# Reshaping a minibinder for a ubiquitin-like domain

A phenylalanine on a loop marked one side of the binding site on the target, a ubiquitin-like domain-containing protein from Rhizophagus. From there the site stretched across nonpolar strand residues to a cysteine-bearing helix. All structures and binding changes described here were computed, and none was measured in an experiment.

Target sequence: MDDNNITINCLIIPIGKLMNIPCIKVMQSITIGRSRGYSELKTAIQSRLGVPFNQIPLKICIIQVGSTIEREMDMHEDFIDIFDEEPKAEHFHFTVYPK

Starting binder sequence: SYSNVRKVMRLLFKLVFADANTLKEHLDAYEYLKELIDVKIEKKRELRGEKGELTEEEKELKRLLIEDAFEIMLKSYRKKQAENGGEENQ

In silico complex, binder last:
């Protein structure tokens, strides 16, 4: 039985207000409920960034599998809407920018 | 695989340098990205339980990533100079 969770890889882009984040925080693997979406992902990323970076407004984009093509994640999308199949551990699935 | 790691890192380099304009900004970003390359390699070694000196394979990956960052920096800076008609920022 699957755990109803997915593991997604996020690339936090260290530009602008995020330039000073520790390098170790740039690449984040997050395990999260499959029925979750934008709000929960944003909160998880803010938690991983920690103080003082957790107050920075963020824009989350979805990376097309195996490419550099992105689109902004809709605030109403959940991970079921985004992923037709289990996301692959060797890919990055999201980019995160300072807003 | 190293091909996949390199692909992801090249994406990151391009996104970071896109935000840079002046030569100083490009050089500062380059120094940050060199540190990030070290962090990435060390994190991969931790997951594999590796200790000691870098393997020849790891040294090669580091060299390739540093070369990628430098190449992408130069292309970005040349593009920014062309957009400004060859002017340097004051």
């Amino acid at each position: 039985m699957d755990d109803n969770n997915i593991t997604i890889n996020c690339l936090i882009i260290p530009i602008g207000k995020l330039m000073n984040i520790p390098c170790i925080k740039v690449m984040q693997s997050i395990t999260i409920g499959r029925s979750r979406g934008y709000s929960e992902l944003k909160t998880a990323i803010q938690s991983r960034l920690g103080v003082p970076f957790n107050q920075i407004p963020l824009k989350i984009c979805i990376i097309q599998v195996g490419s550099t093509i992105e689109r902004e994640m809709d605030m109403h999308e959940d991970f079921i809407d985004i992923f037709d199949e289990e996301p692959k551990a060797e890919h990055f699935h999201f980019t995160v920018y300072p807003k | 695989s190293y091909s996949n790691v390199r692909k992801v890192m090249r994406l990151l380099f391009k996104l970071v340098f896109a935000d840079a304009n002046t030569l100083k900004e490009h050089l500062d970003a380059y120094e940050y990205l060199k540190e990030l390359i070290d962090v990435k390699i060390e994190k991969k070694r931790e997951l594999r339980g590796e200790k000691g000196e870098l393997t020849e394979e790891e040294k090669e990956l580091k060299r390739l990533l540093i070369e990628d960052a430098f190449e992408i920096m130069l292309k970005s800076y040349r593009k920014k100079q062309a957009e400004n008609g060859g002017e340097e920022n004051q």

The 90-residue binder met the target with two helices. Helix 1 lay against target residues including Phe92, Leu11, Ile13 and Pro14, while helix 2 covered target Cys23, Ile24, Val26 and Met27. Each candidate carried one mutation in the binder and was compared with the parent sequence, the best design up to that point.

## 1. Leucine 12 to aspartate

Mutating leucine 12 to aspartate was predicted to destabilize the complex. On helix 1, the leucine had rested against target Leu11 and Val26, whereas the candidate could not be placed reliably on the target. Burying a charge among nonpolar side chains probably cost too much, since nothing there could replace the water around it.

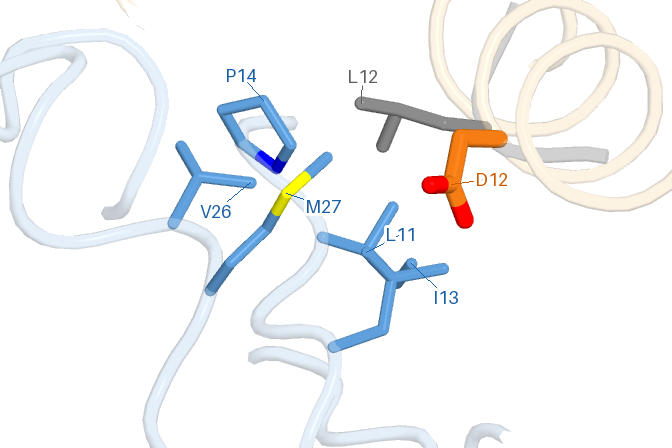
Leucine 12 to aspartate, overlaid on the parent pose near target Leu11 and Val26, with the old side chain gray, the new one orange and target residues blue. The close-ups each come from a single predicted structure, whose polar contacts are dashed; the description keeps to bonds found in a majority of the models.

## 2. Leucine 23 to phenylalanine

Changing leucine 23 to phenylalanine left predicted binding about the same. Neither side chain at this helix 2 position made lasting contact with the target. Binder Lys43 gained a hydrogen bond to the backbone of target Met27, but without a clear benefit, and the parent sequence was kept.

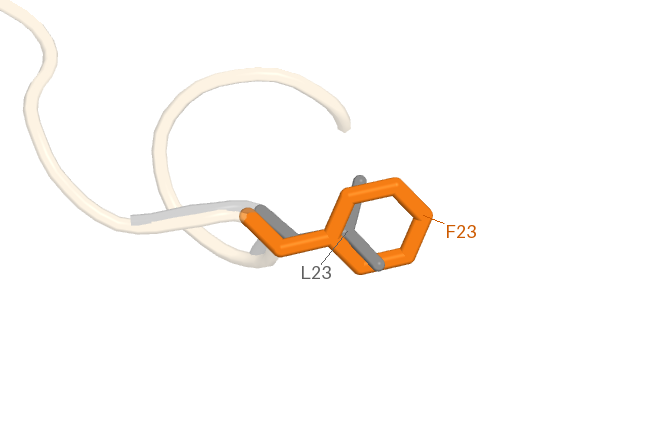
Leucine 23 to phenylalanine, with no target residue near enough to be drawn.

## 3. Aspartate 19 to arginine

The mutation of aspartate 19 to arginine gave a poorer predicted binder. The aspartate on helix 1 had touched target Ile15, and with arginine the binding arrangement became uncertain. Either the extra length or the reversed charge may have suited this target loop badly.

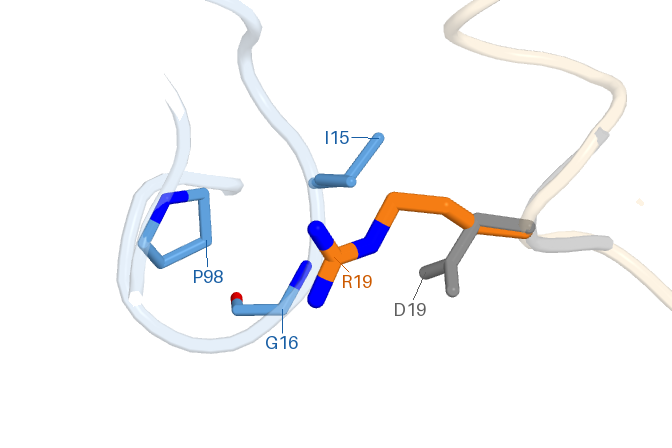
Aspartate 19 to arginine, overlaid on the parent pose beside target Ile15, Gly16 and Pro98.

## 4. Leucine 36 to tyrosine

Switching leucine 36 to tyrosine was predicted to destabilize the complex. The leucine had seated helix 2 against target Cys23 and Val26, and no dependable pose emerged for the candidate. A broad ring with a polar tip was plausibly hard to accommodate where the binder and target helices met.

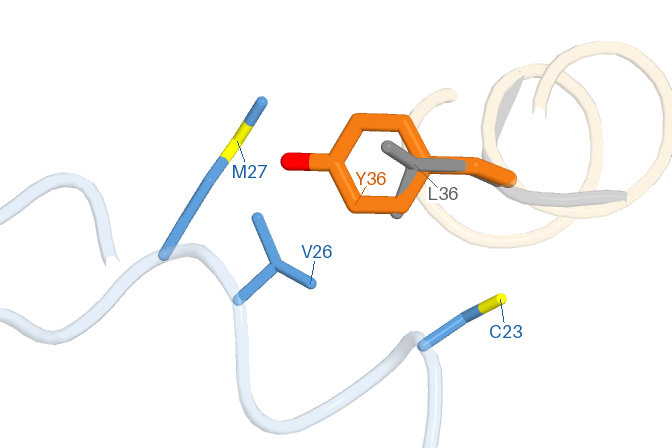
Leucine 36 to tyrosine, superimposed on the parent pose with target Cys23, Val26 and Met27.

## 5. Leucine 36 to histidine

The candidate that changed leucine 36 to histidine was a poorer predicted binder. The fit against target Cys23 and Val26 gave way to an uncertain placement. Histidine is smaller than tyrosine, so bulk alone seemed an incomplete explanation: both rings are flat and carry polar groups, unlike the branched hydrocarbon of leucine.

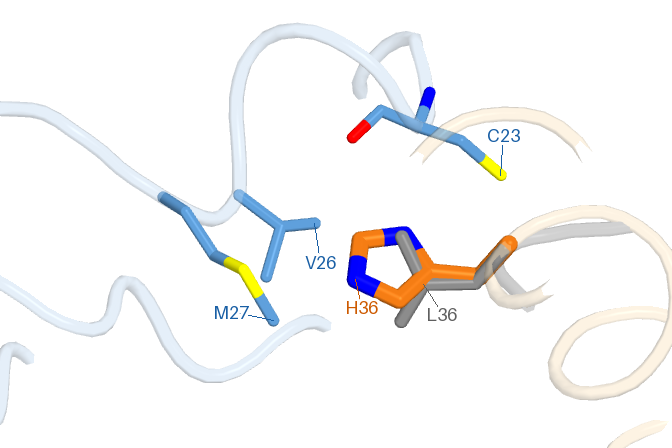
Leucine 36 to histidine, overlaid on the parent pose near target Cys23, Val26 and Met27.

## 6. Lysine 7 to alanine

Mutating lysine 7 to alanine was predicted to stabilize the complex, and this candidate became the parent sequence. The lysine on helix 1 had only grazed target Gly66, and the alanine just brushed target Thr68.

The larger changes lay nearby. Binder Asn4 gained a hydrogen bond to the backbone of target Phe92 and binder Val8 reached target Ile63, although binder Leu11 lost contact with target Thr68. Trimming a long, charged side chain at the rim may have let the helix settle more favorably.

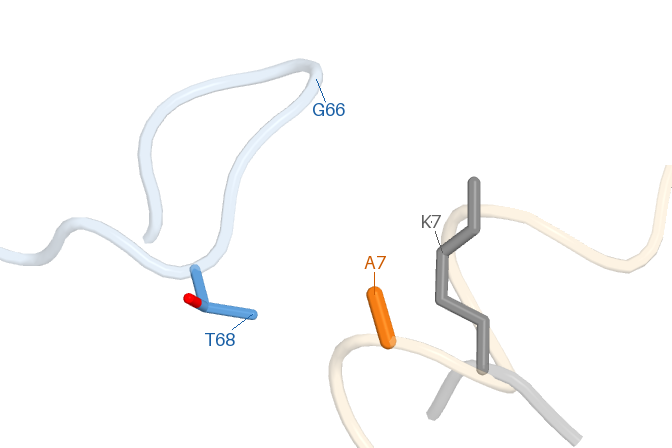
Lysine 7 to alanine, beside target Gly66 and Thr68.

## 7. Asparagine 4 to glutamate

Changing asparagine 4 to glutamate produced a poorer predicted binder. The asparagine, early in helix 1, had leaned on target His91 and hydrogen-bonded to the backbone of target Phe92. Glutamate bonded to target His91 instead, while binder Val8 lost target Ile63 and binder Leu12 lost target Pro14. The new bond apparently failed to make up for the lost backbone bond and packing.

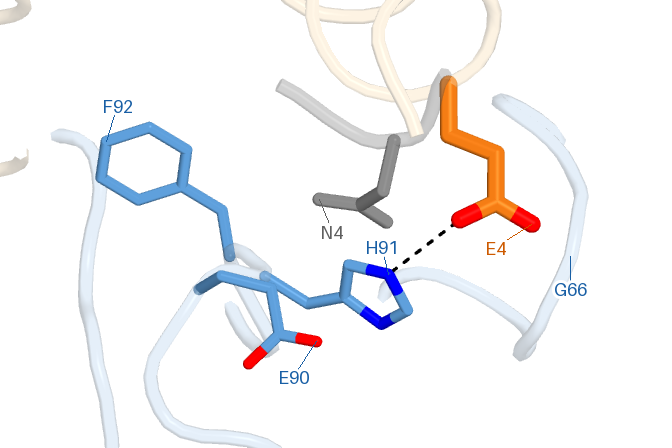
Asparagine 4 to glutamate, near target Glu90, His91 and Phe92.

## 8. Leucine 36 to methionine

The mutation of leucine 36 to methionine was predicted to destabilize the complex severely. In the parent sequence, the leucine nestled against target Cys23, Val26 and Met27, but the candidate had no well-defined binding mode. Methionine is nonpolar too, though unbranched and more flexible. Together with tyrosine and histidine, it suggested that this spot depended on the particular shape of leucine.

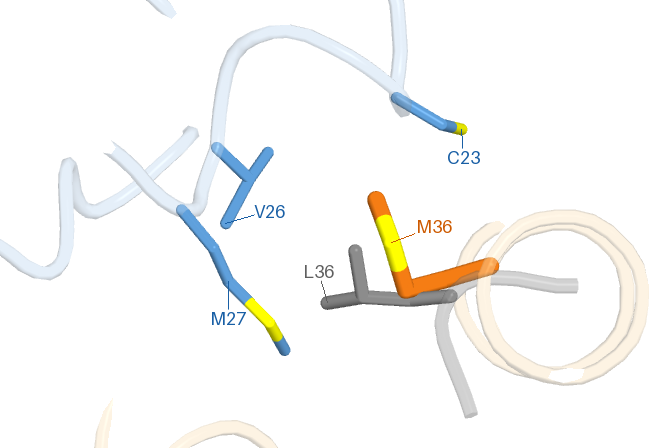
Leucine 36 to methionine, with target Cys23, Val26 and Met27.

## 9. Leucine 12 to phenylalanine

Converting leucine 12 to phenylalanine made a far poorer predicted binder. The leucine had fitted among target Leu11, Ile13 and Pro14, and the candidate could not be positioned with confidence. With both aspartate and a large nonpolar ring disfavored, the position appeared to select for size and shape as well as hydrophobicity.

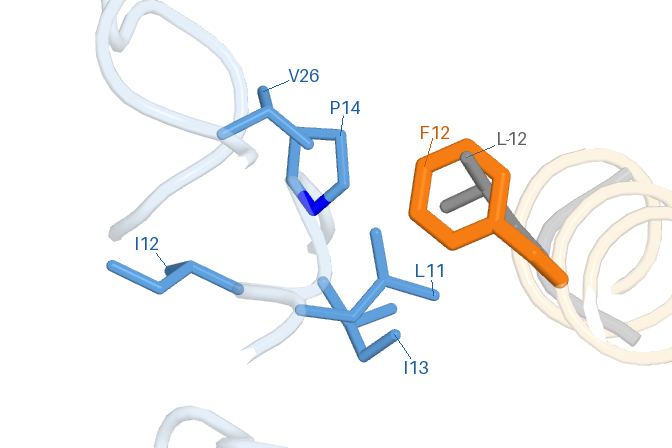
Leucine 12 to phenylalanine, among target Leu11, Ile13, Pro14 and Val26.

## 10. Lysine 44 to isoleucine

Mutating lysine 44 to isoleucine was predicted to stabilize the complex greatly, and it joined Ala7 in the parent sequence. The lysine on helix 2 had made no persistent target contact, and the isoleucine only skimmed target Glu90. Binder Lys40 gained a hydrogen bond to that glutamate's backbone, and binder Leu47 met target Ala89. Meanwhile, binder Leu36 lost target Met27 and binder Val39 lost target Ile24.

Helix 2 may have shifted toward the target loop, but these contacts did not explain the size of the gain.

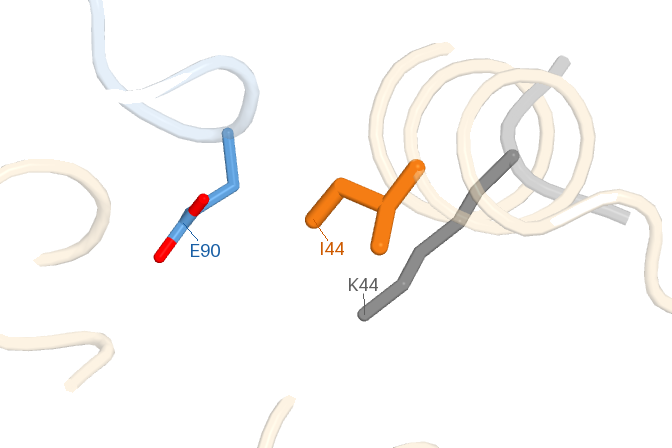
Lysine 44 to isoleucine, next to target Glu90.

## 11. Valine 8 to threonine

Changing valine 8 to threonine yielded a much poorer predicted binder. The valine on helix 1 had bridged target Ile63 and Phe92. Threonine kept only the phenylalanine contact, and binder Val39 parted from target Cys23. Because threonine resembles valine with a hydroxyl in place of a methyl, polarity in a nonpolar setting was the likely cause.

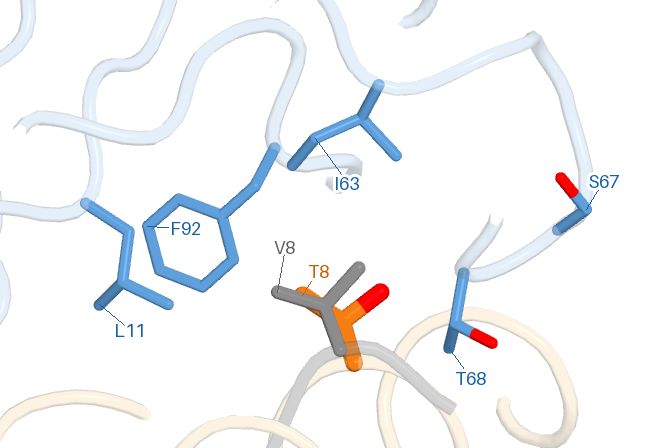
Valine 8 to threonine, near target Leu11, Ile63 and Phe92.

## 12. Valine 8 to glutamate

Switching valine 8 to glutamate was predicted to destabilize the complex strongly. Where valine had tucked against target Ile63 and Phe92, glutamate left no trustworthy pose to inspect. The result agreed with the inference from threonine that this patch tolerated polar groups poorly, and added length may have contributed too.

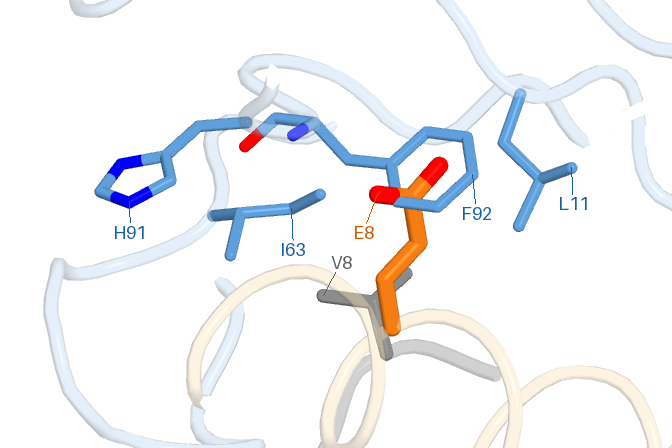
Valine 8 to glutamate, superimposed on the parent pose near target Leu11, Ile63, His91 and Phe92.

## 13. Lysine 40 to valine

The mutation of lysine 40 to valine gave a better predicted binder and was carried forward with Ala7 and Ile44. On helix 2, valine preserved the contacts with target Met27 and Phe92 while giving up the hydrogen bond to the backbone of target Glu90. Binder Tyr2 now touched target Glu90, binder Val5 reached target Phe92, and binder Met9 moved from target Met27 to target Leu11. Binder Leu47 lost target Ala89.

A compact hydrocarbon probably served these nonpolar neighbors better than a flexible, charged chain, enough to outweigh a hydrogen bond.

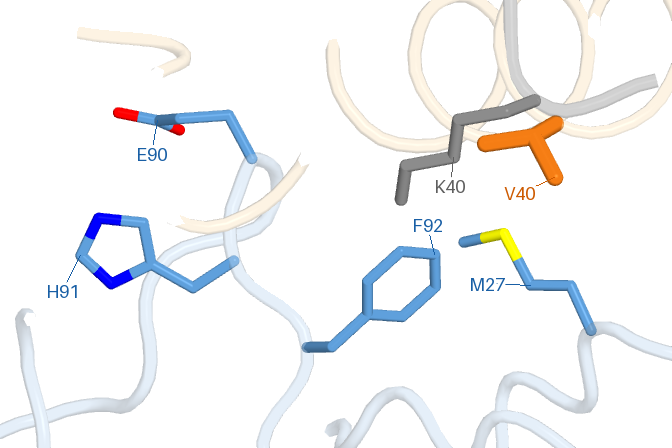
Lysine 40 to valine, with target Met27, Glu90 and Phe92.

## 14. Asparagine 4 to phenylalanine

Mutating asparagine 4 to phenylalanine had little effect on the predicted stability of the complex, so the parent sequence stayed. The ring lay against target Gly66 and His91, and the bond to the backbone of target Phe92 disappeared. Binder Arg48 also formed a salt bridge with target Glu90. The gains and the loss may have roughly cancelled.

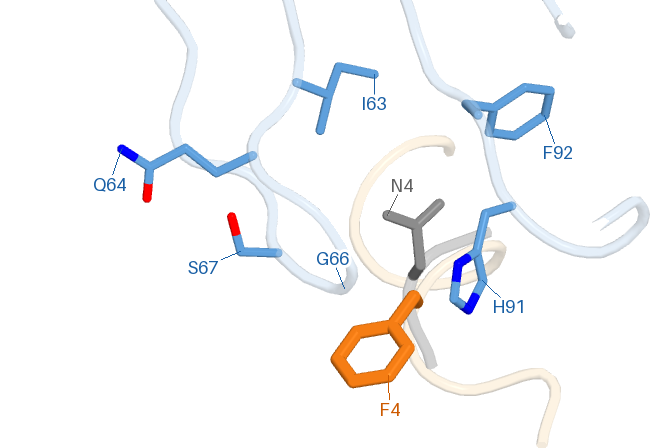
Asparagine 4 to phenylalanine, beside target Gly66, His91 and Phe92.

## 15. Valine 8 to isoleucine

Changing valine 8 to isoleucine made a comparable predicted binder, which was not carried forward. Isoleucine retained target Ile63 and Phe92 and also reached target Thr68. Unlike threonine and glutamate, it kept the position nonpolar, and there seemed to be room for its extra carbon but no clear reward.

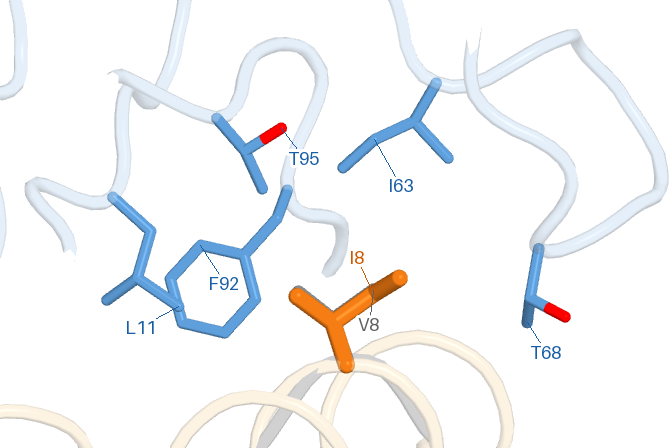
Valine 8 to isoleucine, among target Ile63, Thr68 and Phe92.

## 16. Asparagine 4 to glutamine

With the mutation of asparagine 4 to glutamine, predicted binding was essentially unchanged, and asparagine was retained. Glutamine reproduced both the contact with target His91 and the hydrogen bond to the backbone of target Phe92. The same amide on a slightly longer arm appeared to do the same job.

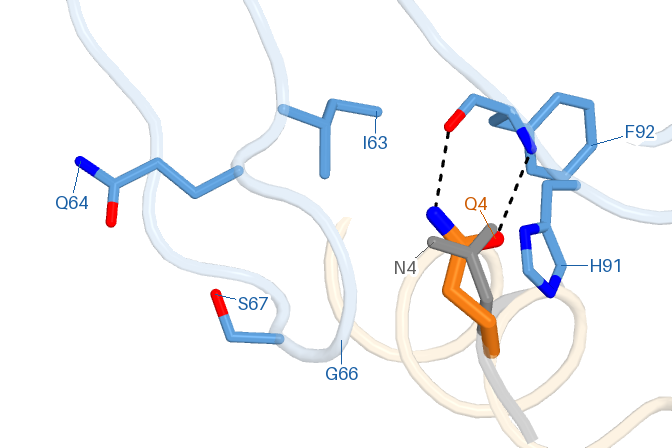
Asparagine 4 to glutamine, near target Gly66, His91 and Phe92.

## The final design and what the target favored

The best design was candidate 13, which combined lysine 7 to alanine, lysine 44 to isoleucine and lysine 40 to valine. It was a far better predicted binder than the start, and its interface was modelled with confidence.

Final binder sequence: SYSNVRAVMRLLFKLVFADANTLKEHLDAYEYLKELIDVVIEKIRELRGEKGELTEEEKELKRLLIEDAFEIMLKSYRKKQAENGGEENQ

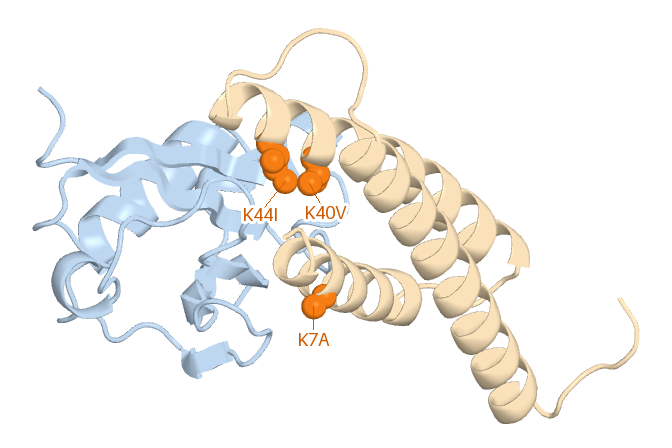
The whole final complex, with the target pale blue, the binder pale orange and the side chains that differ from the start as orange spheres.

The predictions favored branched, nonpolar side chains at the heart of the interface. Binder position 8 suited valine or isoleucine against target Ile63 and Phe92. Leucine fared best at position 12, against target Leu11, Ile13 and Pro14, and at position 36, against target Cys23 and Val26. Binder Leu15, Tyr32 and Lys43 also made contacts, but their importance went untested.

Around that core, the predictions preferred alanine at binder position 7, valine at 40 and isoleucine at 44 to the original lysines, even where direct contact was slight. Position 4 accepted a neutral amide or phenylalanine beside target His91. Position 19 favored aspartate, which in the final model hydrogen-bonded to the backbone of target Gly16.

The mutations to avoid, according to the predictions, were glutamate at binder position 4, arginine at 19, polar or charged groups at 8 and 12, rings at 12 and 36, and even methionine at 36. At the center of this site, a side chain apparently had to match the target in shape as well as in hydrophobicity.